# Nanobody design review: a Knr4/Smi1-like domain-containing protein from Bacteroidota

Target sequence: MTGQSKARTKEKKERYLASLEYKYFNITKMEKSTIEKINDFFTNNMIAKGTPSNLEEIVHAEKELGIEFDKDYVYFLLNYGGSLIKNKEIYGLHNSELMGEDSIISLTKRFREEESEHLDWLIIGTDYAGNPIGISKEGKVLLQDYDYGELNVLSESFEDYILKALES

Starting nanobody, numbered sequentially along the chain: EVQLQASGGGLVQAGGSLRLSCAASRSLSGVYGRGWYRQAPGKQRELVASILRSGILEYPDSVKGRFAISRDNAENTVYLQMNSLKPEDTAVYYCNTVYLPPRKFWGQGTQVTVSS

Predicted starting complex, target first:
């Protein structure tokens, strides 16, 4: 009885994981050159790199927040986790030791408690003043400046945001 | 709840130096960042220097290389060392403390006047 039960549970998990891999087929549109730059940066700055997430954790975070994550950001989590790129903190589920302990789940929920108009953003970081930086439903990286009430487009994509962080 | 006291402003000749201090009324456990801002008449308040809990420093190009922020956590104090001062640095200087999600506490301003 226990052997058959374990075998069926393993088969259900494997089918679930396969369905996740199919859902995330062609995860990233980032250029190979961008990925090479990220890898080169972390090769020279290993402590700044976080711990990669798995697809199950990411799907859980999506359900917890009610947000479908940007696919380039999902690639970043799967390969790097929450990481520090130069002076930009990019939060994930498992962050580098150089960063705070907030996950994107806790960070996004905390900002939602203060500001309802960011309910469909994924908050991935903050600027020097604590203003939220998030990825919108359209895949843009936005900054909400609370001092002046301005919404700023920092990048048209997560890839562009990463490239800007690497050049900073 | 947190009260910030900024001090060290004054009148100084171009090329001179000043050191500003900003003491907090209590321990700043859990603070995300601390910063210095300035505001000249008719202008928006602008960042001058910030230091995050992680140690990341930020300076605008206008002061980079001339100003340095530092902190003393035991005294709950941040400092702004201002060197090579220019008349364009004339402004009221403010310190702040930032928590996440953003709750900002501002100190009273201190006037810095740089004569030519």
């Amino acid at each position: 009885m226990t052997g058959q039960s374990k075998a069926r549970t393993k088969e259900k998990k494997e089918r679930y994981l396969a369905s996740l891999e199919y859902k995330y087929f062609n995860i990233t549109k980032m250029e190979k050159s961008t990925i090479e730059k990220i890898n080169d940066f972390f090769t020279n700055n290993m402590i700044a790199k976080g711990t990669p997430s798995n697809l199950e954790e990411i799907v859980h975070a999506e359900k917890e927040l009610g947000i479908e994550f940007d696919k380039d950001y999902v690639y970043f989590l799967l390969n790097y986790g929450g990481s520090l790129i130069k002076n930009k903190e990019i939060y994930g589920l498992h962050n580098s030791e150089l960063m705070g302990e907030d996950s994107i789940i806790s960070l996004t929920k905390r900002f939602r408690e203060e500001e309802s108009e960011h309910l469909d953003w994924l908050i991935i970081g903050t600027d020097y003043a604590g203003n939220p930086i998030g990825i919108s439903k359209e895949g843009k990286v936005l900054l909400q400046d609370y001092d002046y009430g301005e919404l700023n487009v920092l990048s048209e994509s997560f890839e562009d945001y990463i490239l800007k962080a690497l050049e900073s | 709840e947190v009260q910030l006291q900024a001090s060290g402003g004054g009148l100084v000749q171009a090329g001179g130096s000043l050191r500003l201090s900003c003491a907090a009324s209590r321990s700043l456990s859990g603070v995300y960042g601390r910063g210095w801002y300035r505001q000249a008449p008719g202008k928006q308040r602008e960042l001058v220097a910030s230091i995050l809990r992680s140690g990341i420093l930020e300076y605008p190009d206008s002061v980079k290389g001339r100003f340095a922020i530092s902190r003393d956590n035991a005294e709950n104090t941040v400092y702004l060392q201002m060197n090579s001062l220019k008349p364009e640095d004339t402004a009221v200087y403010y310190c702040n403390t930032v928590y996440l999600p953003p709750r900002k506490f501002w100190g009273q301003g201190t006037q810095v006047t740089v004569s030519s």

All structures and binding changes here are computed predictions, not laboratory measurements.

## CDR3 and the neighboring loops

S50M/E58T/P101E is predicted to impair binding severely. In the starting design, binder Ser50 grazes target Tyr128 and binder Glu58 rests against it, while binder Pro101 lies on target Arg110, Phe111 and Glu114. The variant has no reliable placement. Glutamate at 101 might be repelled by target Glu114, but that substitution is not tested alone.

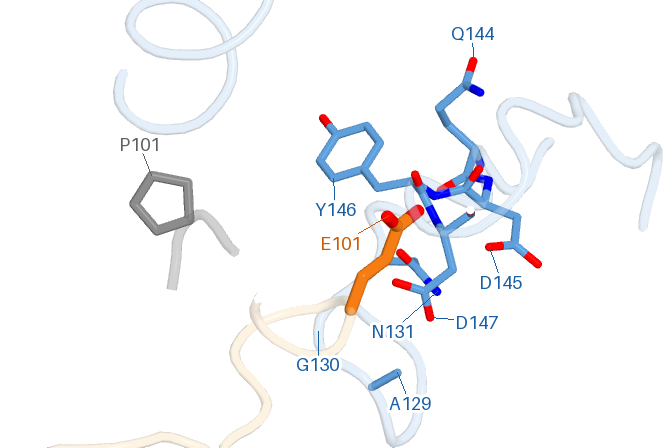
P101E overlaid on the earlier pose near target Tyr146 and Asp147, with the old side chain gray, the new one orange and target residues blue. Here and below, any dashes link polar atoms that lie close in one sampled model; the text counts only contacts that most of the models share.

With L52Q/L100H/P102I, predicted affinity decreases sharply. Binder Leu52 only brushes target Tyr128, but binder Leu100 lies against target Thr126 and Gly130 and hydrogen-bonds through its backbone to target Arg110. Binder Pro102 sits on target Phe111, Gly130 and Tyr146. The variant's pose is uncertain, perhaps because this largely nonpolar CDR3 surface is disturbed.

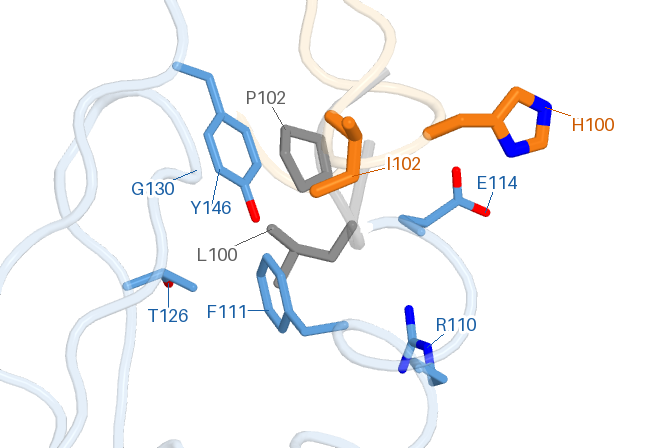
P102I and L100H overlaid on the earlier pose, with target Phe111, Thr126 and Tyr146.

L100M/P101M/K104A is strongly disfavored by the calculation and cannot be placed with confidence. The methionines keep CDR3 hydrophobic but make it more flexible. Alanine cannot reproduce binder Lys104's salt bridge to target Asp147 and offers less surface to target Ala129. Any of these could contribute.

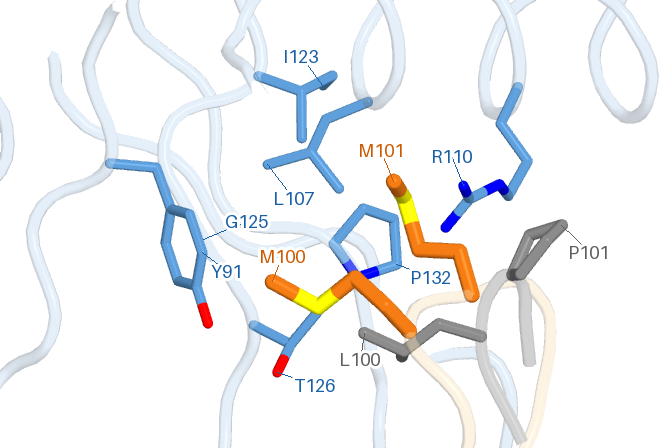
L100M and P101M with target Leu107, Arg110 and Thr126.

S50P comes out behind in the prediction, with no dependable pose. Since binder Ser50 hardly reaches target Tyr128, lost contact explains little. Proline may instead distort the strand leading into CDR2.

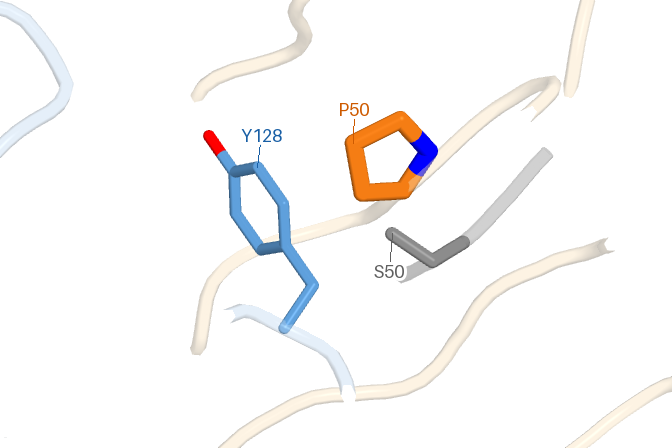
S50P beside target Tyr128.

P102V alone is expected to reduce affinity greatly, and the binding mode becomes uncertain. Valine is similar in size to the binder proline that touches target Phe111, Gly130 and Tyr146, so a small hydrophobic group is evidently not enough. Its branching next to the backbone may suit the loop poorly.

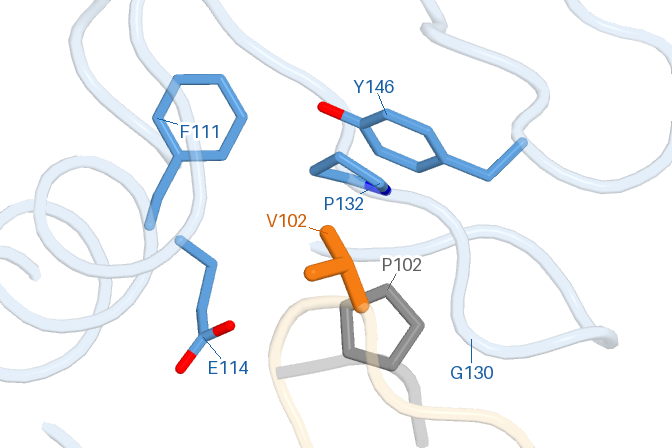
P102V with target Phe111, Gly130 and Tyr146.

## CDR1 and the target strand around Thr126

Y32T/S54I/P102L falls far behind in the prediction. Binder Tyr32 lies against target Thr126 and Gly130, hydrogen-bonding to Thr126 and the backbone of target Asp127, while binder Ser54 skims target Glu89 and Leu98. Both change along with binder Pro102, and without a trustworthy pose the cause stays open.

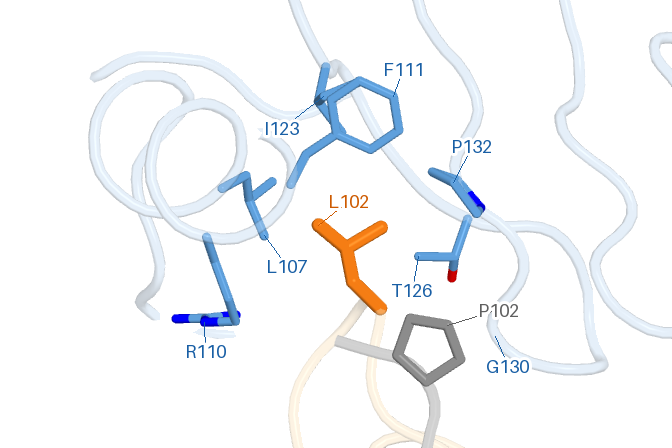
P102L with target Phe111, Gly130 and Pro132.

Predicted affinity decreases steeply for Y32W/S50V/P101M, which finds no clear placement. Tryptophan adds bulk where binder Tyr32 meets target Thr126, valine removes binder Ser50's hydroxyl, and methionine replaces the rigid ring facing target Phe111. Their effects cannot be separated.

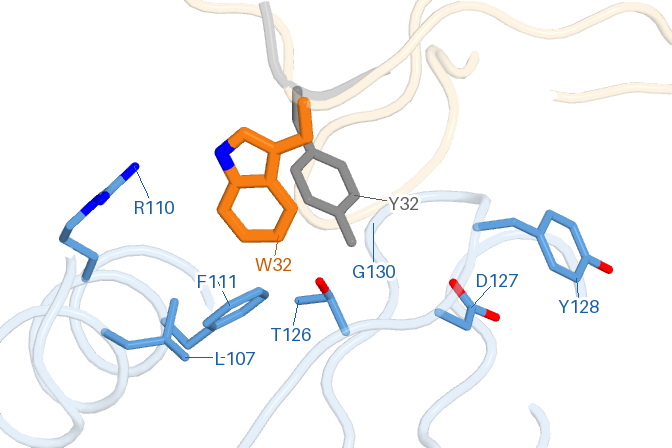
Y32W overlaid on the earlier pose, with target Thr126, Asp127 and Gly130.

The calculation heavily disfavors Y32Q/I56N/P101D. Binder Ile56 covers target Leu84, Asn87 and Glu89, and asparagine offers less nonpolar surface there. Aspartate at 101 would bring negative charge toward target Glu114. Both explanations are tentative, since the modelled pose is unreliable.

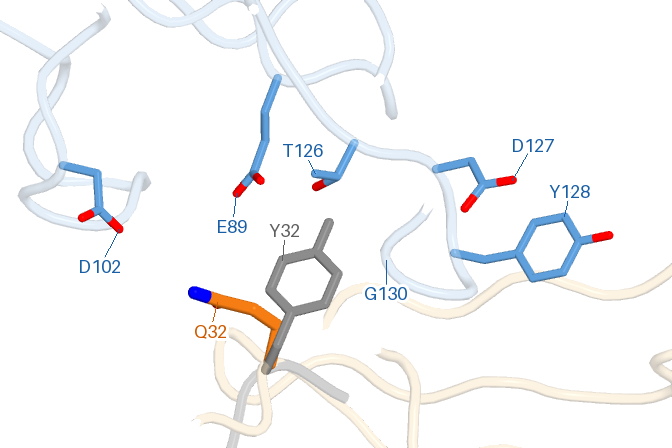
Y32Q overlaid on the earlier pose, with target Glu89, Thr126 and Asp127.

Y32S is predicted to improve binding and becomes the running best. The serine makes no lasting target contact, and the nanobody shifts. Binder Val98 gains contact with target Gly130. Binder Leu100 leaves target Thr126 and Gly130 to lie against target Arg110, and binder Pro101 exchanges its packing against that arginine for a backbone hydrogen bond. The benefit seems to come from this repositioning, and the tyrosine is dispensable in this design.

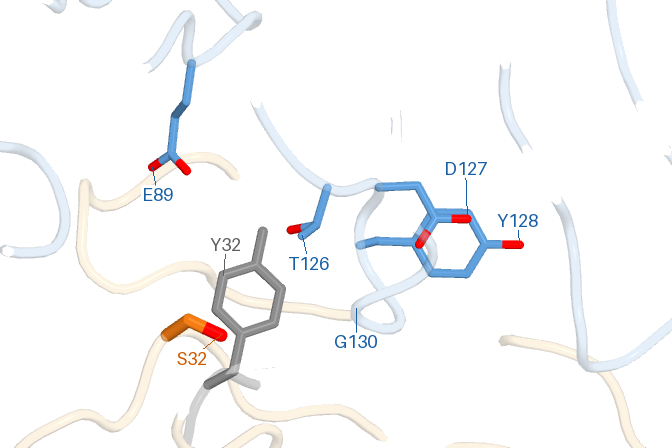
Y32S with target Thr126, Asp127 and Gly130.

## CDR2 and the surface around target Glu89

Against the Ser32 design, S50G/L52F/L100I is expected to reduce affinity substantially. Binder Phe52 meets target Glu89 and Tyr128 more fully than leucine does, and binder Gly50 stays marginal. Framework Tyr37 and Gln44 gain hydrogen bonds to the target. However, binder Ile100 lacks leucine's backbone hydrogen bond to target Arg110, binder Pro102 leaves target Glu115, and binder Arg103 loses its salt bridge to target Glu114. CDR3's weakened hold on the helix may outweigh the gains.

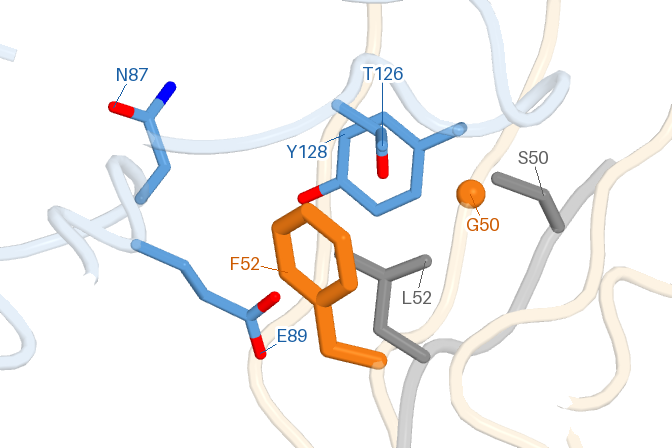
L52F and S50G with target Glu89 and Tyr128.

S54N/I56S/L100I also comes out far behind in the prediction, with an unresolved pose. In the running best, binder Ser54 hydrogen-bonds to target Glu89 and touches target Leu98, while binder Ile56 covers target Leu84 and Asn87. Serine at 56 would strip away hydrophobic contact, although L100I, shared with the previous variant, is also a suspect.

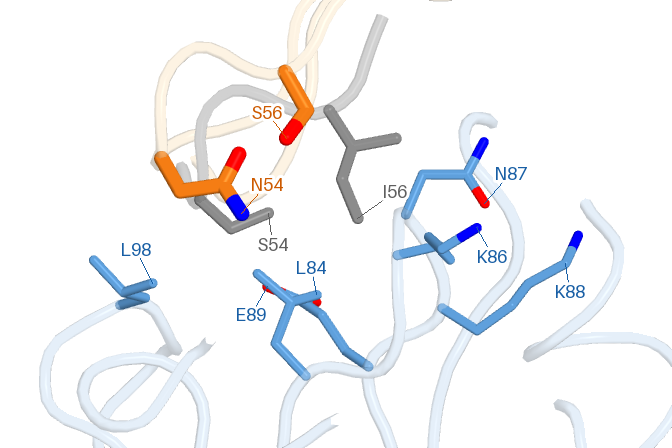
S54N and I56S with target Leu84, Asn87, Glu89 and Leu98.

S50W/P101V/R103D is predicted to impair binding badly and yields no convincing complex. Aspartate reverses the charge of binder Arg103, which pairs with target Glu114, so repulsion is plausible. Tryptophan may also crowd position 50, and valine alters the binder proline resting on target Phe111 and Thr126.

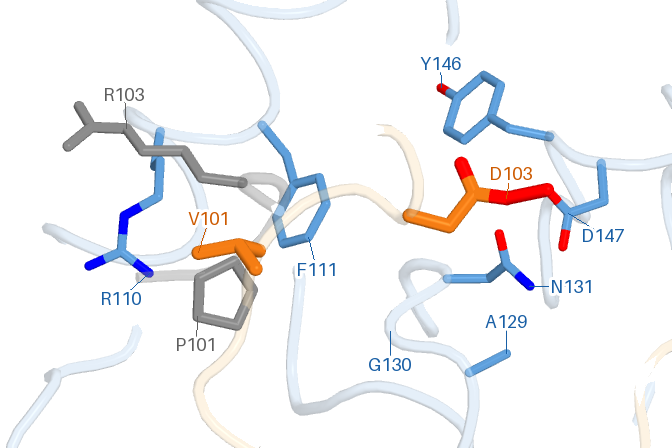
P101V and R103D with target Arg110, Phe111 and Tyr146.

Predicted affinity increases with S32Y/L52R/R53H, which becomes the running best. The pose shifts again, and the restored binder Tyr32 hydrogen-bonds to target Thr126 and the Asp127 backbone. Where leucine made only glancing contact, binder Arg52 forms a salt bridge with target Glu89, hydrogen-bonds to the target Thr126 backbone and lies along target Asp127. Binder His53 gives up arginine's contact with target Met99. A long, positive side chain at 52 appears to suit this acidic patch, though its contribution is not isolated.

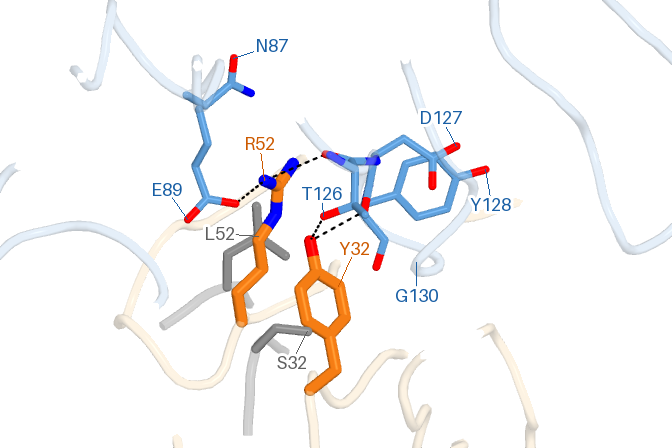
L52R and S32Y with target Glu89, Thr126 and Asp127.

## CDR3 between target Phe111 and Asp147

H53R/I56V/P102R is favored by the calculation and is carried forward as the running best. Binder Arg102 keeps proline's contacts with target Phe111, Gly130 and Tyr146, adding a salt bridge to target Glu115 and a hydrogen bond to target Asn131. Its aliphatic stem can apparently cover the aromatic surface while its tip reaches polar partners.

The restored binder Arg53 rests on target Met99 and Gly100, and binder Val56 retains target Leu84 and Asn87 but not Glu89. Binder Tyr32 trades its hydrogen bond to the target Asp127 backbone for one to target Glu89, and binder Arg52 gains contact with target Tyr128. The credit belongs to the combination.

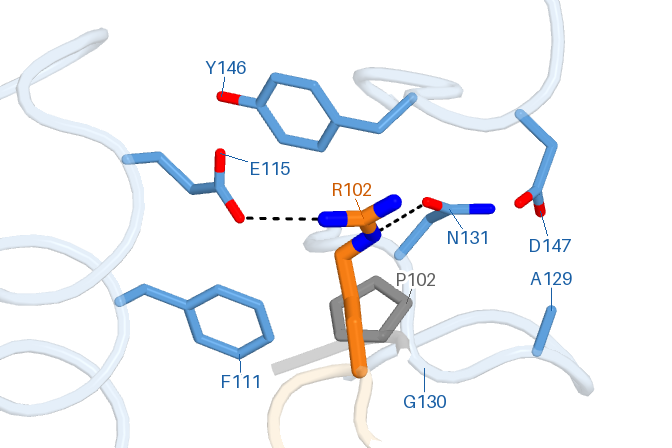
P102R with target Phe111, Glu115, Asn131 and Tyr146.

For Y32R/R52H/R102I, the calculation gives a large drop in affinity and no credible pose. Histidine is shorter than arginine and mostly neutral, making it a poor replacement in binder Arg52's salt bridge to target Glu89. Isoleucine cannot pair with target Glu115 or hydrogen-bond to target Asn131. The new binder Arg32 does not appear to compensate.

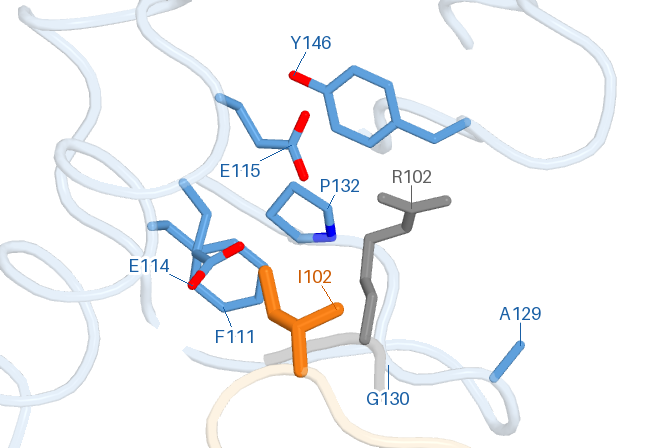
R102I overlaid on the earlier pose, with target Phe111, Glu115 and Tyr146.

V98M is expected to reduce affinity. Binder Val98 only skirts target Tyr128, Ala129 and Gly130, whereas methionine presses against Ala129 and Gly130. Meanwhile binder Arg52 loses contact with target Tyr128, suggesting that extra bulk here disturbs the fit nearby.

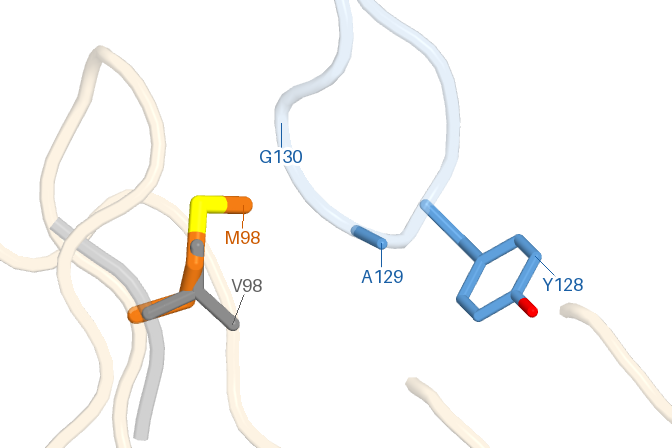
V98M with target Tyr128, Ala129 and Gly130.

S50K/P101G/R102K lands far behind in the prediction, with its placement in doubt. Lysine at 102 preserves the charge but lacks the broad hydrogen-bonding group with which arginine engages target Glu115 and Asn131. Glycine removes the ring touching target Phe111 and Glu114, and binder Lys50 adds bulk and charge near target Tyr128. No single cause can be assigned.

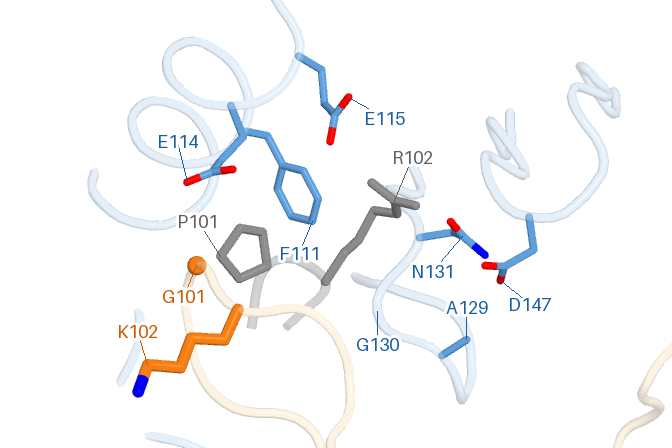
R102K and P101G overlaid on the earlier pose, with target Phe111, Glu114 and Glu115.

Y32G/L100F/K104L is predicted to impair binding markedly. Binder Phe100 keeps target Thr126 and reaches target Leu107, but binder Gly32 loses tyrosine's hydrogen bonds to target Glu89 and Thr126, and binder Leu104 cannot pair with target Asp147. Binder Arg102 gains a backbone hydrogen bond to target Gly130 yet lets go of target Phe111 and Glu115. The added hydrophobic contact probably cannot offset these losses.

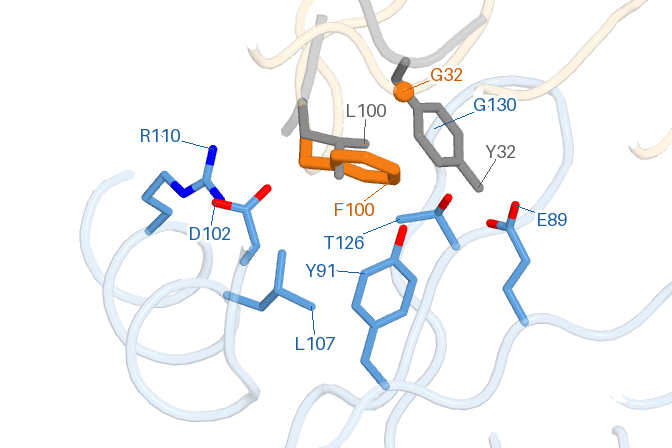
L100F and Y32G with target Glu89, Leu107 and Thr126.

## The resulting interface

The best design overall differs from the start by L52R/I56V/P102R, with binder Tyr32 and Arg53 both restored. It has a confidently modelled interface and comes out far ahead of the start in the prediction.

Final sequence: EVQLQASGGGLVQAGGSLRLSCAASRSLSGVYGRGWYRQAPGKQRELVASIRRSGVLEYPDSVKGRFAISRDNAENTVYLQMNSLKPEDTAVYYCNTVYLPRRKFWGQGTQVTVSS

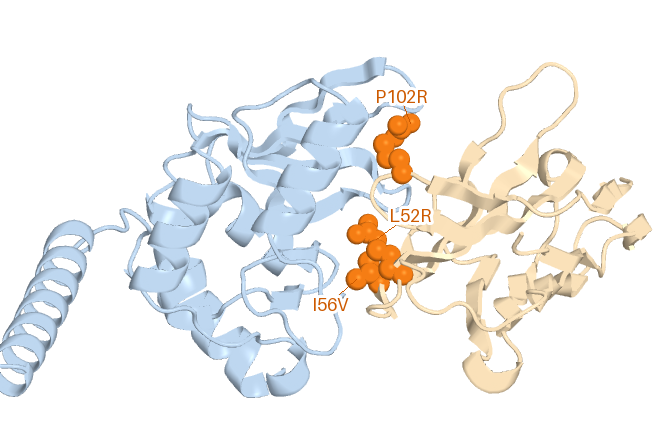
The final complex, with the target pale blue, the binder pale orange and side chains that differ from the start as orange spheres.

The predictions favor positive side chains that reach the target's acidic residues while lying against its surface: binder Arg52 at target Glu89, binder Arg102 at target Glu115 beside Phe111 and Tyr146, and binder Lys104 at target Asp147. Binder Tyr32 and Ser54 add hydrogen bonds to target Glu89, although serine is preferred at 32 in the starting background.

Between these charges, the favored designs keep modest nonpolar side chains: binder valine or isoleucine at 56 on target Leu84, binder Leu100 near target Thr126, and binder Pro101 on target Phe111. Binder Leu47 and Glu58 rest against target Tyr128.

Single substitutions argue against proline at binder position 50, methionine at 98 and valine at 102. With less certainty, the combined variants argue against replacing binder Leu100 or Pro101, placing acids near target Glu114, making binder position 56 polar, and giving up the salt bridges for extra hydrophobic contact.